Mutating a minibinder against a CdiI immunity protein

The target is a CdiI family contact-dependent growth inhibition immunity protein from Flavobacteriales.

Target sequence: MIKSASIYKFNTGKIILHPKNRVKDSASYASGPYIIEQDLTYKEIAEKLLATLEHSIDDAPQPLDWKAIQKNHLTSMGVKTMKVLHDNSLYVSVFTKDGNYNIQPYINKGSKQGFHGTKDKIIIPTNSSIEELATALEDSFNKCS

Starting binder sequence: DKELTQEQRDKLISVLQSEIGNPHAVDISAVIDNAATTEEGMVRTVRSIAKDFGADADKILALARQN

Backbone model:
């Protein structure tokens, strides 16, 4: 079973977390609820990540209206365009697989190319402490650009 | 079916965004995460997205497979 979530850190100190739903053997798509906070510590981010992952649906139905998902994502993020998102944030993706968190930093290549995942994925067991998870999240965000 | 690499997923998303051609409706990389995604599964998703946006899925897949 695979659960996943997205974490954005904005240059203003805004932090957004949301779950993703996974179509079987295929892509995930953004789902709710969205958590929007300001100036969280990495321990607080880790705590909210755990709550966010609980909302992730594995083996979700394939969406019929991808335009609606995109619009809801922008509205829920509180941004007018994906350009605003890309120009102002760092992105880390987290998914669980085979008893591990997979914490993946992304490189922001601008609004035309978007976020690109890196090979600098950090893998820790799901039974790791909240402090270990917080440290891994911090390390992952330090590898974002 | 073999899992796609991150580079393969990123290429596919980039080509998909380029071919849909609507900057106000498309940067779906933020709504698609390809963790543990197979080629067959991703093809299914690309065809669904392309259909919804009126794009040519076969062209997208062919362009993404270059390199």
């Amino acid at each position: 079973m695979i659960k996943s979530a997205s974490i954005y850190k904005f240059n203003t100190g805004k932090i957004i977390l949301h779950p993703k739903n996974r179509v079987k053997d295929s892509a995930s798509y953004a789902s709710g609820p969205y958590i929007i906070e300001q100036d969280l510590t990495y321990k607080e981010i880790a705590e909210k990540l755990l709550a966010t992952l609980e909302h992730s649906i594995d083996d979700a139905p394939q969406p019929l209206d991808w335009k609606a998902i995109q619009k809801n994502h922008l509205t829920s993020m509180g941004v007018k365009t994906m350009k605003v998102l890309h120009d102002n944030s760092l992105y880390v993706s987290v998914f669980t697989k085979d008893g591990n968190y997979n914490i993946q930093p992304y490189i922001n290549k601008g609004s035309k190319q978007g976020f690109h995942g890196t090979k600098d994925k950090i893998i820790i067991p799901t039974n790791s402490s909240i402090e270990e998870l917080a440290t891994a999240l911090e390390d992952s965000f330090n590898k974002c650009s | 079916d073999k899992e796609l690499t991150q580079e393969q997923r990123d290429k596919l998303i980039s080509v998909l965004q380029s071919e849909i051609g609507n900057p106000h409706a498309v940067d779906i990389s933020a709504v698609i995460d390809n963790a543990a995604t197979t080629e067959e599964g991703m093809v299914r998703t690309v065809r669904s997205i392309a259909k919804d946006f009126g794009a040519d899925a076969d062209k997208i897949l062919a362009l993404a497979r270059q390199n």

All structures and effects on binding here are computed predictions, presumably reasonable but not measured.

The first design changes binder serine 48 to arginine, isoleucine 49 to valine and phenylalanine 53 to isoleucine. Its predicted engagement with the target fades. The original residues, all in the second helix, touch target Gln62, Trp66 and Lys67. The variant cannot be placed reliably, so its contacts offer no explanation. The starting binder remains the parent.

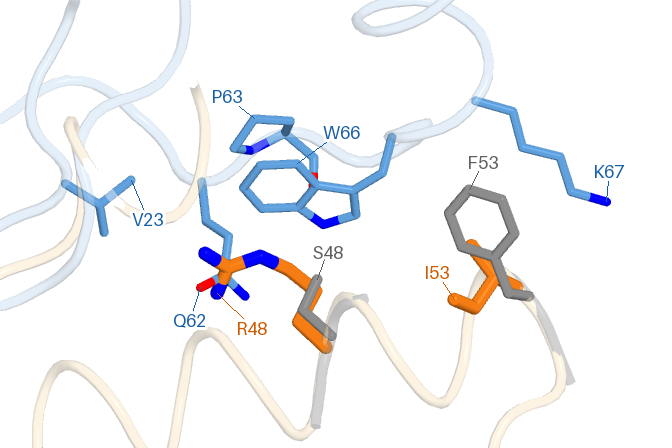
Serine 48 to arginine and phenylalanine 53 to isoleucine are overlaid on the parent's pose near target Gln62, Trp66 and Lys67, with old side chains gray, new ones orange and target residues blue. These views use one predicted model apiece and draw its polar contacts as dashes; the description keeps to bonds found in a majority of the models.

Changing valine 31 to phenylalanine, alanine 35 to glutamate and aspartate 52 to asparagine is worth a look, because it improves predicted binding. In the binder's loop, Phe31 gains packing against target Gln70 and His73, while position 35 stays against target Phe95. Binder Asn52 removes a negative charge beside target Asp65, plausibly easing repulsion. All three mutations carry forward.

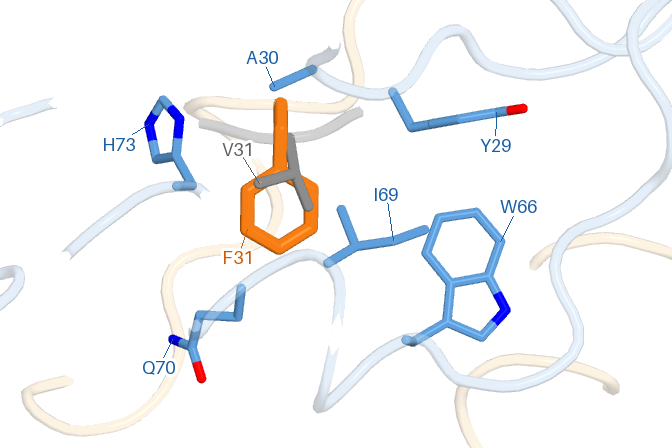
Valine 31 to phenylalanine is shown with target Ala30, Gln70 and His73.

According to the structural model, aspartate 10 to valine with aspartate 33 to threonine leaves binding about the same. Position 10 loses contact with target His116, and position 33 trades its links to target Lys20 and Ser93 for a backbone hydrogen bond with target Ser28. Both aspartates seem dispensable here, but the parent stays.

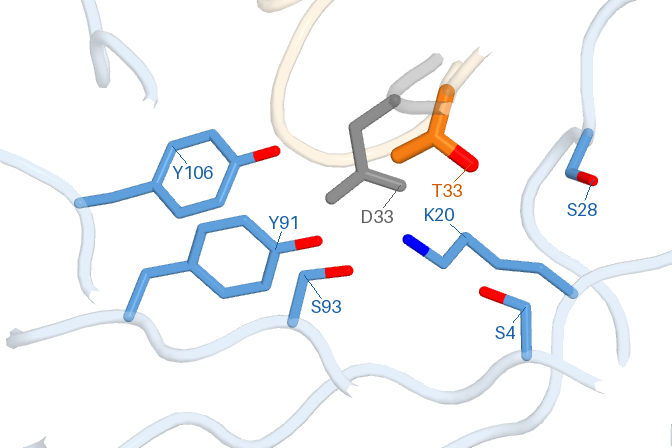
Aspartate 33 to threonine is shown with target Lys20, Ser28 and Ser93.

With proline 23 to leucine and alanine 25 to glutamine, predicted engagement remains about steady. Loop position 23 lets go of target Lys112, and binder Gln25 only grazes the target, suggesting that both positions are peripheral. Neither mutation is kept.

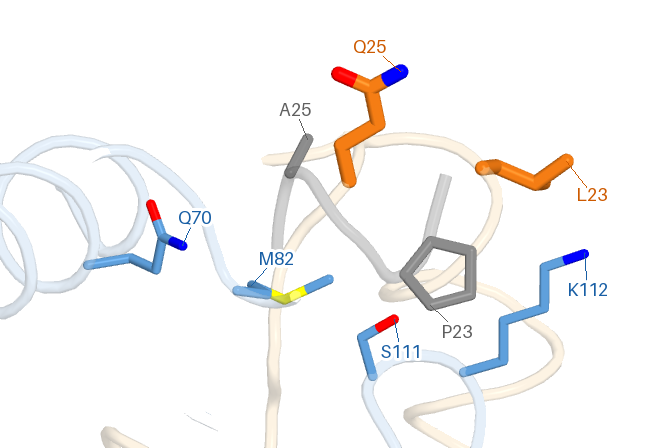
Proline 23 to leucine and alanine 25 to glutamine appear with target Gln70, Met82 and Lys112.

Changing alanine 36 to phenylalanine, threonine 37 to methionine and phenylalanine 53 to tyrosine deserves attention, because it greatly improves predicted binding. Where alanine hardly reached, binder Phe36 rests against target Ile2, Phe95 and Lys97. Binder Met37 gives up a hydrogen bond but adds packing with target Ala27, and binder Tyr53 stays against target Lys67. Burying more nonpolar surface probably helps. This design becomes the parent.

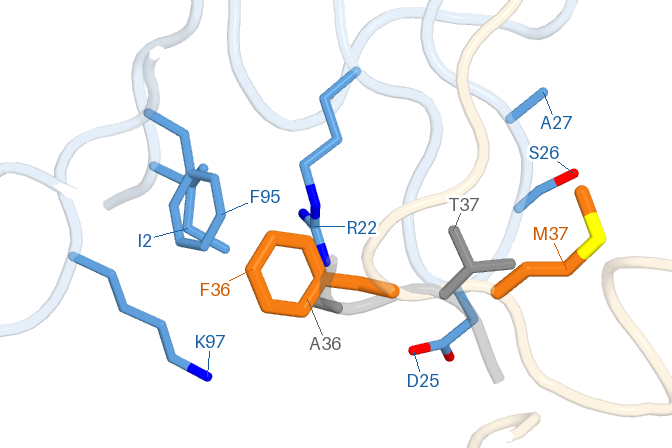
Alanine 36 to phenylalanine and threonine 37 to methionine appear with target Ile2, Ala27, Phe95 and Lys97.

In the model, phenylalanine 31 to glutamate, arginine 44 to alanine and tyrosine 53 to methionine sharply decrease binding. The binder shifts, and position 31 leaves target Ala30 and His73, perhaps because a carboxylate is costly to bury. Binder Arg44 had little contact to lose, and binder Met53 still reaches target Lys67. The parent stays.

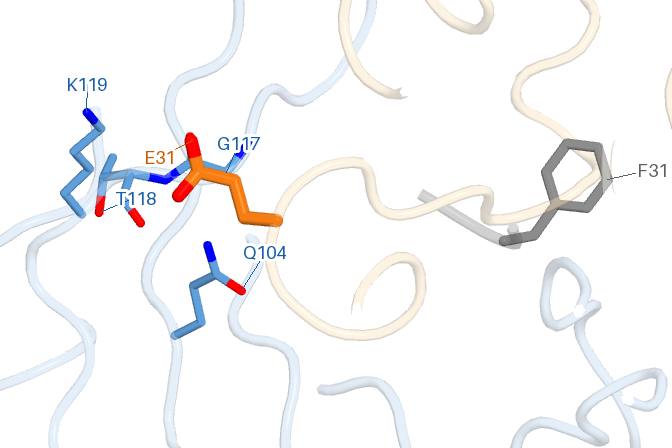
Phenylalanine 31 to glutamate appears near target Gln104 and Lys119, with the parent overlaid on the new pose.

With alanine 25 to glutamine and aspartate 33 to lysine, predicted engagement weakens. Binder Lys33 lies against target Tyr91 and Tyr106 but loses the aspartate's hydrogen bond to the latter. Since the glutamine was tolerated earlier, the charge reversal is the likelier cause. Both are dropped.

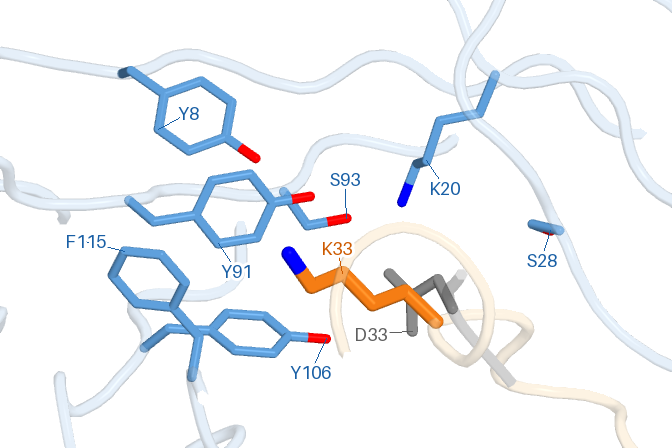
Aspartate 33 to lysine is shown with target Lys20, Tyr91 and Tyr106.

Changing glutamine 6 to methionine, methionine 37 to arginine and isoleucine 49 to tyrosine merits a look, because it severely impairs predicted binding. Position 6 loses its hydrogen bond to target Gln104, position 37 leaves target Ala27, and position 49 stays on target Trp66. The whole binder shifts, making blame hard to assign. The parent stays.

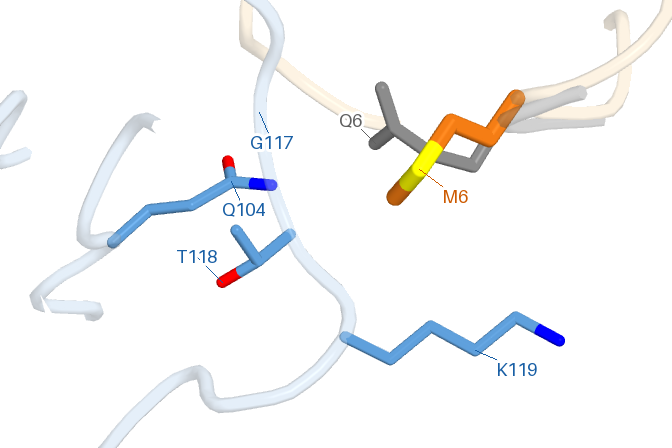
Glutamine 6 to methionine is shown with target Gln104, Gly117, Thr118 and Lys119.

According to the model, isoleucine 13 to histidine, phenylalanine 31 to glutamate and methionine 37 to isoleucine greatly decrease binding. Binder His13 gains contact with target His116, but binder Ile37 misses target Ala27 and the glutamate finds no stable partner. Again a charge at position 31 accompanies a shifted pose, and nothing is kept.

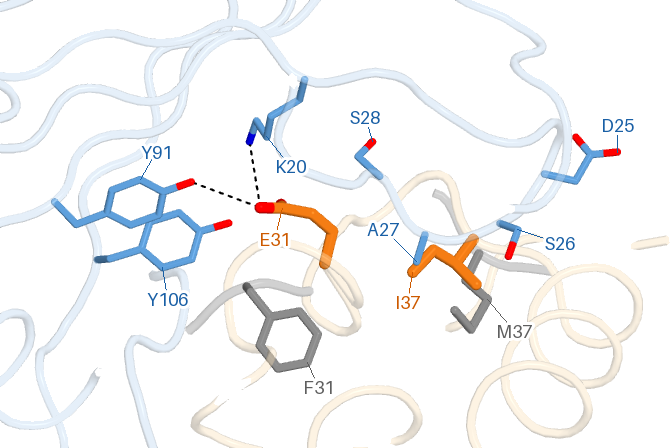
Phenylalanine 31 to glutamate and methionine 37 to isoleucine appear near target Lys20, Ser26 and Ala27, with the parent overlaid on the new pose.

With asparagine 22 to leucine, phenylalanine 31 to leucine and tyrosine 53 to leucine, engagement is expected to fade. All three leucines touch the target, but position 22 can no longer hydrogen bond to the backbone of target Lys112. Bonds to target Gln104 and Tyr106 also disappear, so polar losses may be responsible. The parent stays.

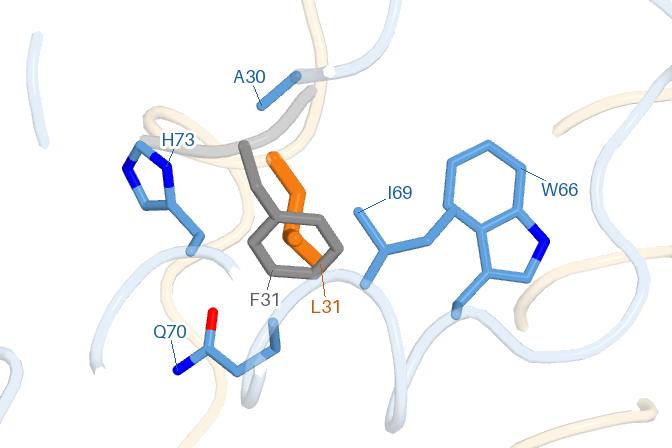
Phenylalanine 31 to leucine is shown with target Ala30, Ile69 and Gln70.

Changing serine 14 to threonine, isoleucine 32 to threonine and aspartate 33 to leucine is worth examining, because it badly impairs predicted binding. The binder moves, the hydrogen bond to target Tyr106 goes, and none of the new residues holds a lasting contact. Swapping the loop's nonpolar and polar positions may unsettle it. The design is discarded.

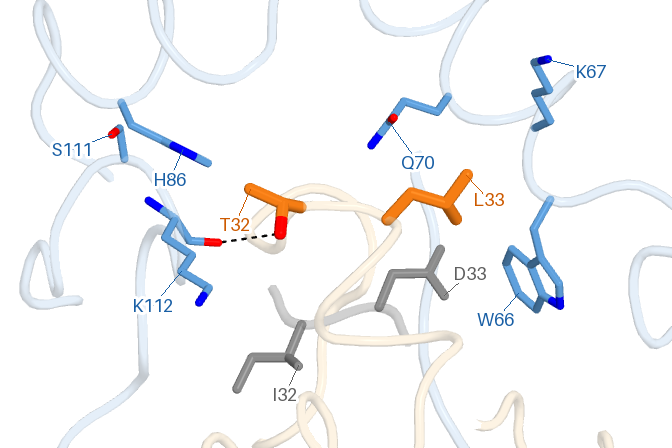
Isoleucine 32 to threonine and aspartate 33 to leucine appear with target Trp66, Gln70 and Lys112, with the parent overlaid on the new pose.

In the model, phenylalanine 31 to tyrosine with phenylalanine 36 to leucine leaves binding essentially unaffected. The tyrosine still meets target His73, and the leucine covers target Ile2, Phe95 and Lys97, suggesting that position 36 needs nonpolar bulk more than a ring. The parent stays.

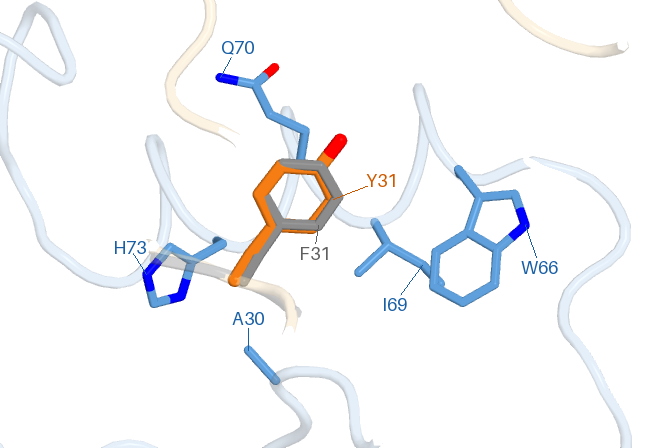
Phenylalanine 31 to tyrosine is shown with target Ile69, Gln70 and His73.

With alanine 25 to serine and phenylalanine 36 to proline, predicted engagement declines. The serine only brushes the target. The proline keeps target Ile2 and Phe95 and gains a backbone hydrogen bond to target Arg22, but loses target Lys97, so it may cover too little of this patch. Neither is kept.

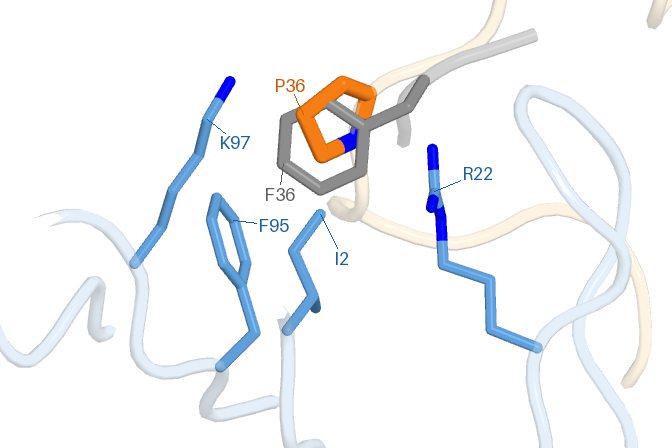
Phenylalanine 36 to proline is shown with target Ile2, Arg22, Phe95 and Lys97.

Changing serine 14 to proline and aspartate 27 to glutamate deserves a look, because it strongly impairs predicted binding. Position 27 slips away from target Met82. Proline may also distort the first helix, which would fit that helix's lost contacts with target Gln104, Ser111 and Lys112. The parent stays.

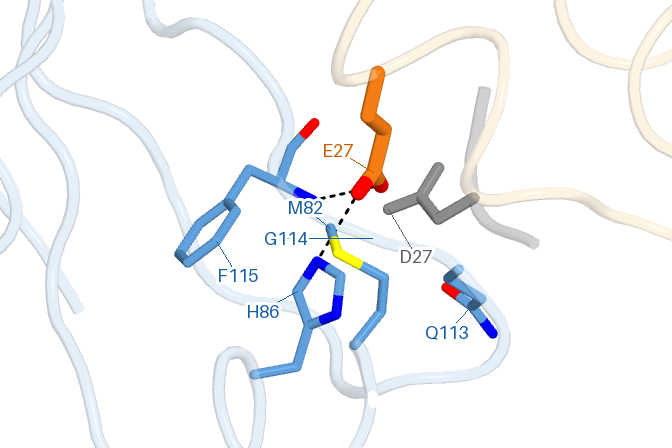
Aspartate 27 to glutamate appears near target Met82 and His86, with the parent overlaid on the new pose.

According to the model, alanine 30 to serine with threonine 45 to phenylalanine increases binding. Position 30, previously a marginal contact, now hydrogen bonds to target His73 through its hydroxyl and to target Tyr8 and His73 through its backbone. In the second helix, binder Phe45 trades a hydrogen bond with target Ser26 for packing against target Trp66. Either gain could matter, and both mutations carry forward.

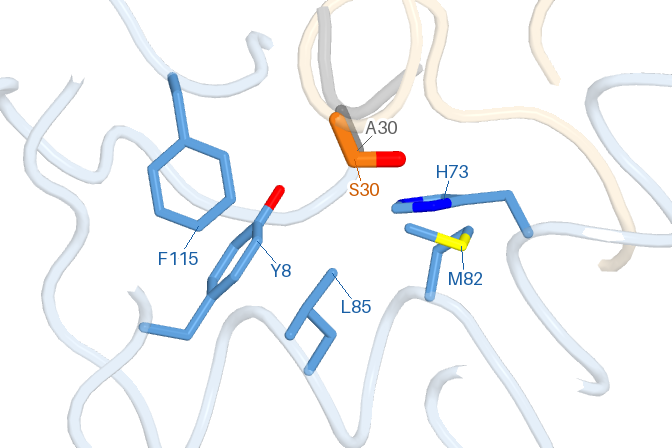
Alanine 30 to serine is shown with target Tyr8, His73 and Phe115.

With phenylalanine 31 to leucine and threonine 38 to histidine, predicted engagement intensifies. The leucine retains the ring's contacts with target Ile69, Gln70 and His73, and the histidine keeps the backbone pairing with target Asp25 while losing a side-chain bond. These contacts do not explain the gain, though binder Asn22 does recover its hydrogen bond to target Lys112. This design becomes the parent.

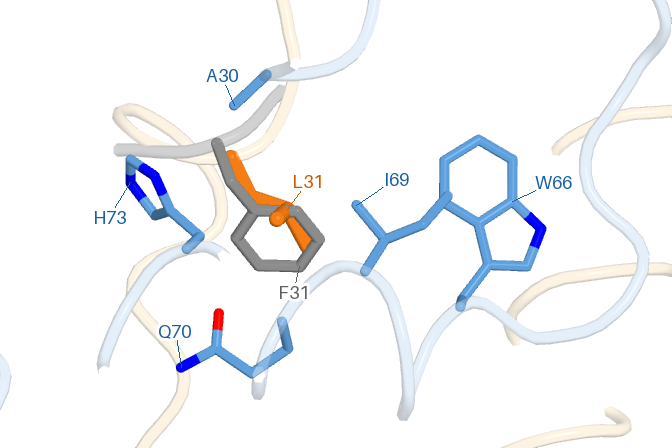
Phenylalanine 31 to leucine is shown with target Ile69, Gln70 and His73.

Changing serine 30 to threonine and phenylalanine 36 to alanine merits attention, because it greatly impairs predicted binding. Position 30 leaves target His73 for target Lys20 and Tyr91, while position 36 loses its packing against target Ile2, Arg22, Phe95 and Lys97. The loop seems to lose two anchors at once, and the parent stays.

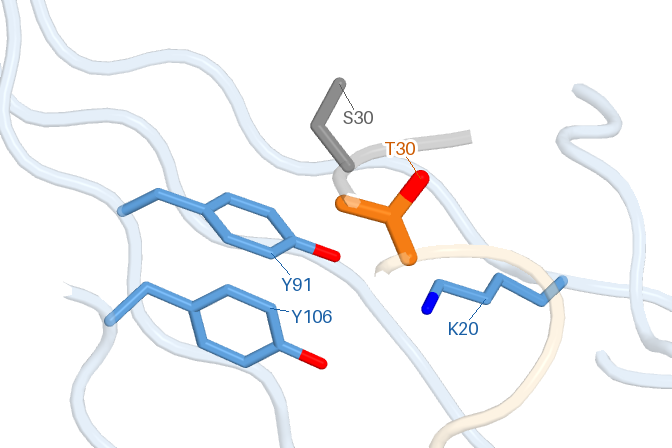
Serine 30 to threonine appears near target Lys20, Tyr91 and Tyr106, with the parent overlaid on the new pose.

The best design, predicted to bind far better than the start, carries Ser30, Leu31, Glu35, Phe36, Met37, His38, Phe45, Asn52 and Tyr53.

Final binder sequence: DKELTQEQRDKLISVLQSEIGNPHAVDISSLIDNEFMHEEGMVRFVRSIAKNYGADADKILALARQN

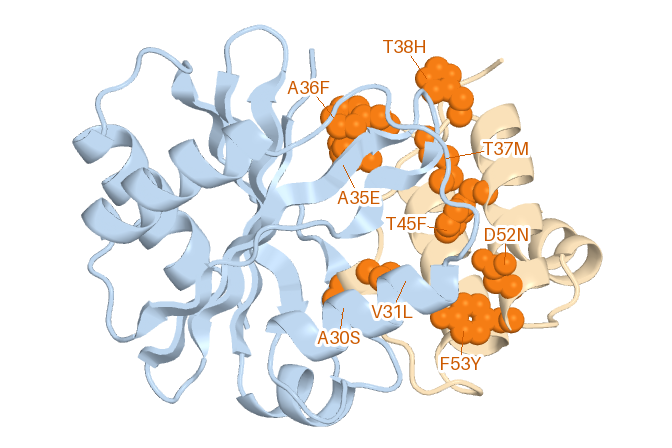
The final complex shows the target in pale blue and the binder in pale orange, with side chains that differ from the start as orange spheres.

Because mutations come in groups, the preferences of single positions are inferences. The predictions favor an interface carried by the binder's long loop and second helix. In the loop, they favor backbone pairing with target Asp25, Ser28 and Ala30, serine at position 30 to bond with target His73, and a sizable uncharged residue at 31 against target Ile69, Gln70 and His73. They also favor phenylalanine or leucine at 36 over target Ile2, Phe95 and Lys97, and methionine at 37 against target Ala27. In the helix, they favor nonpolar side chains at 45 and 49 and an aromatic one at 53 around target Trp66, with a neutral polar residue at 52 beside target Asp65. They disfavor binders with glutamate at 31, lysine or leucine at 33, alanine or proline at 36, or proline within the first helix.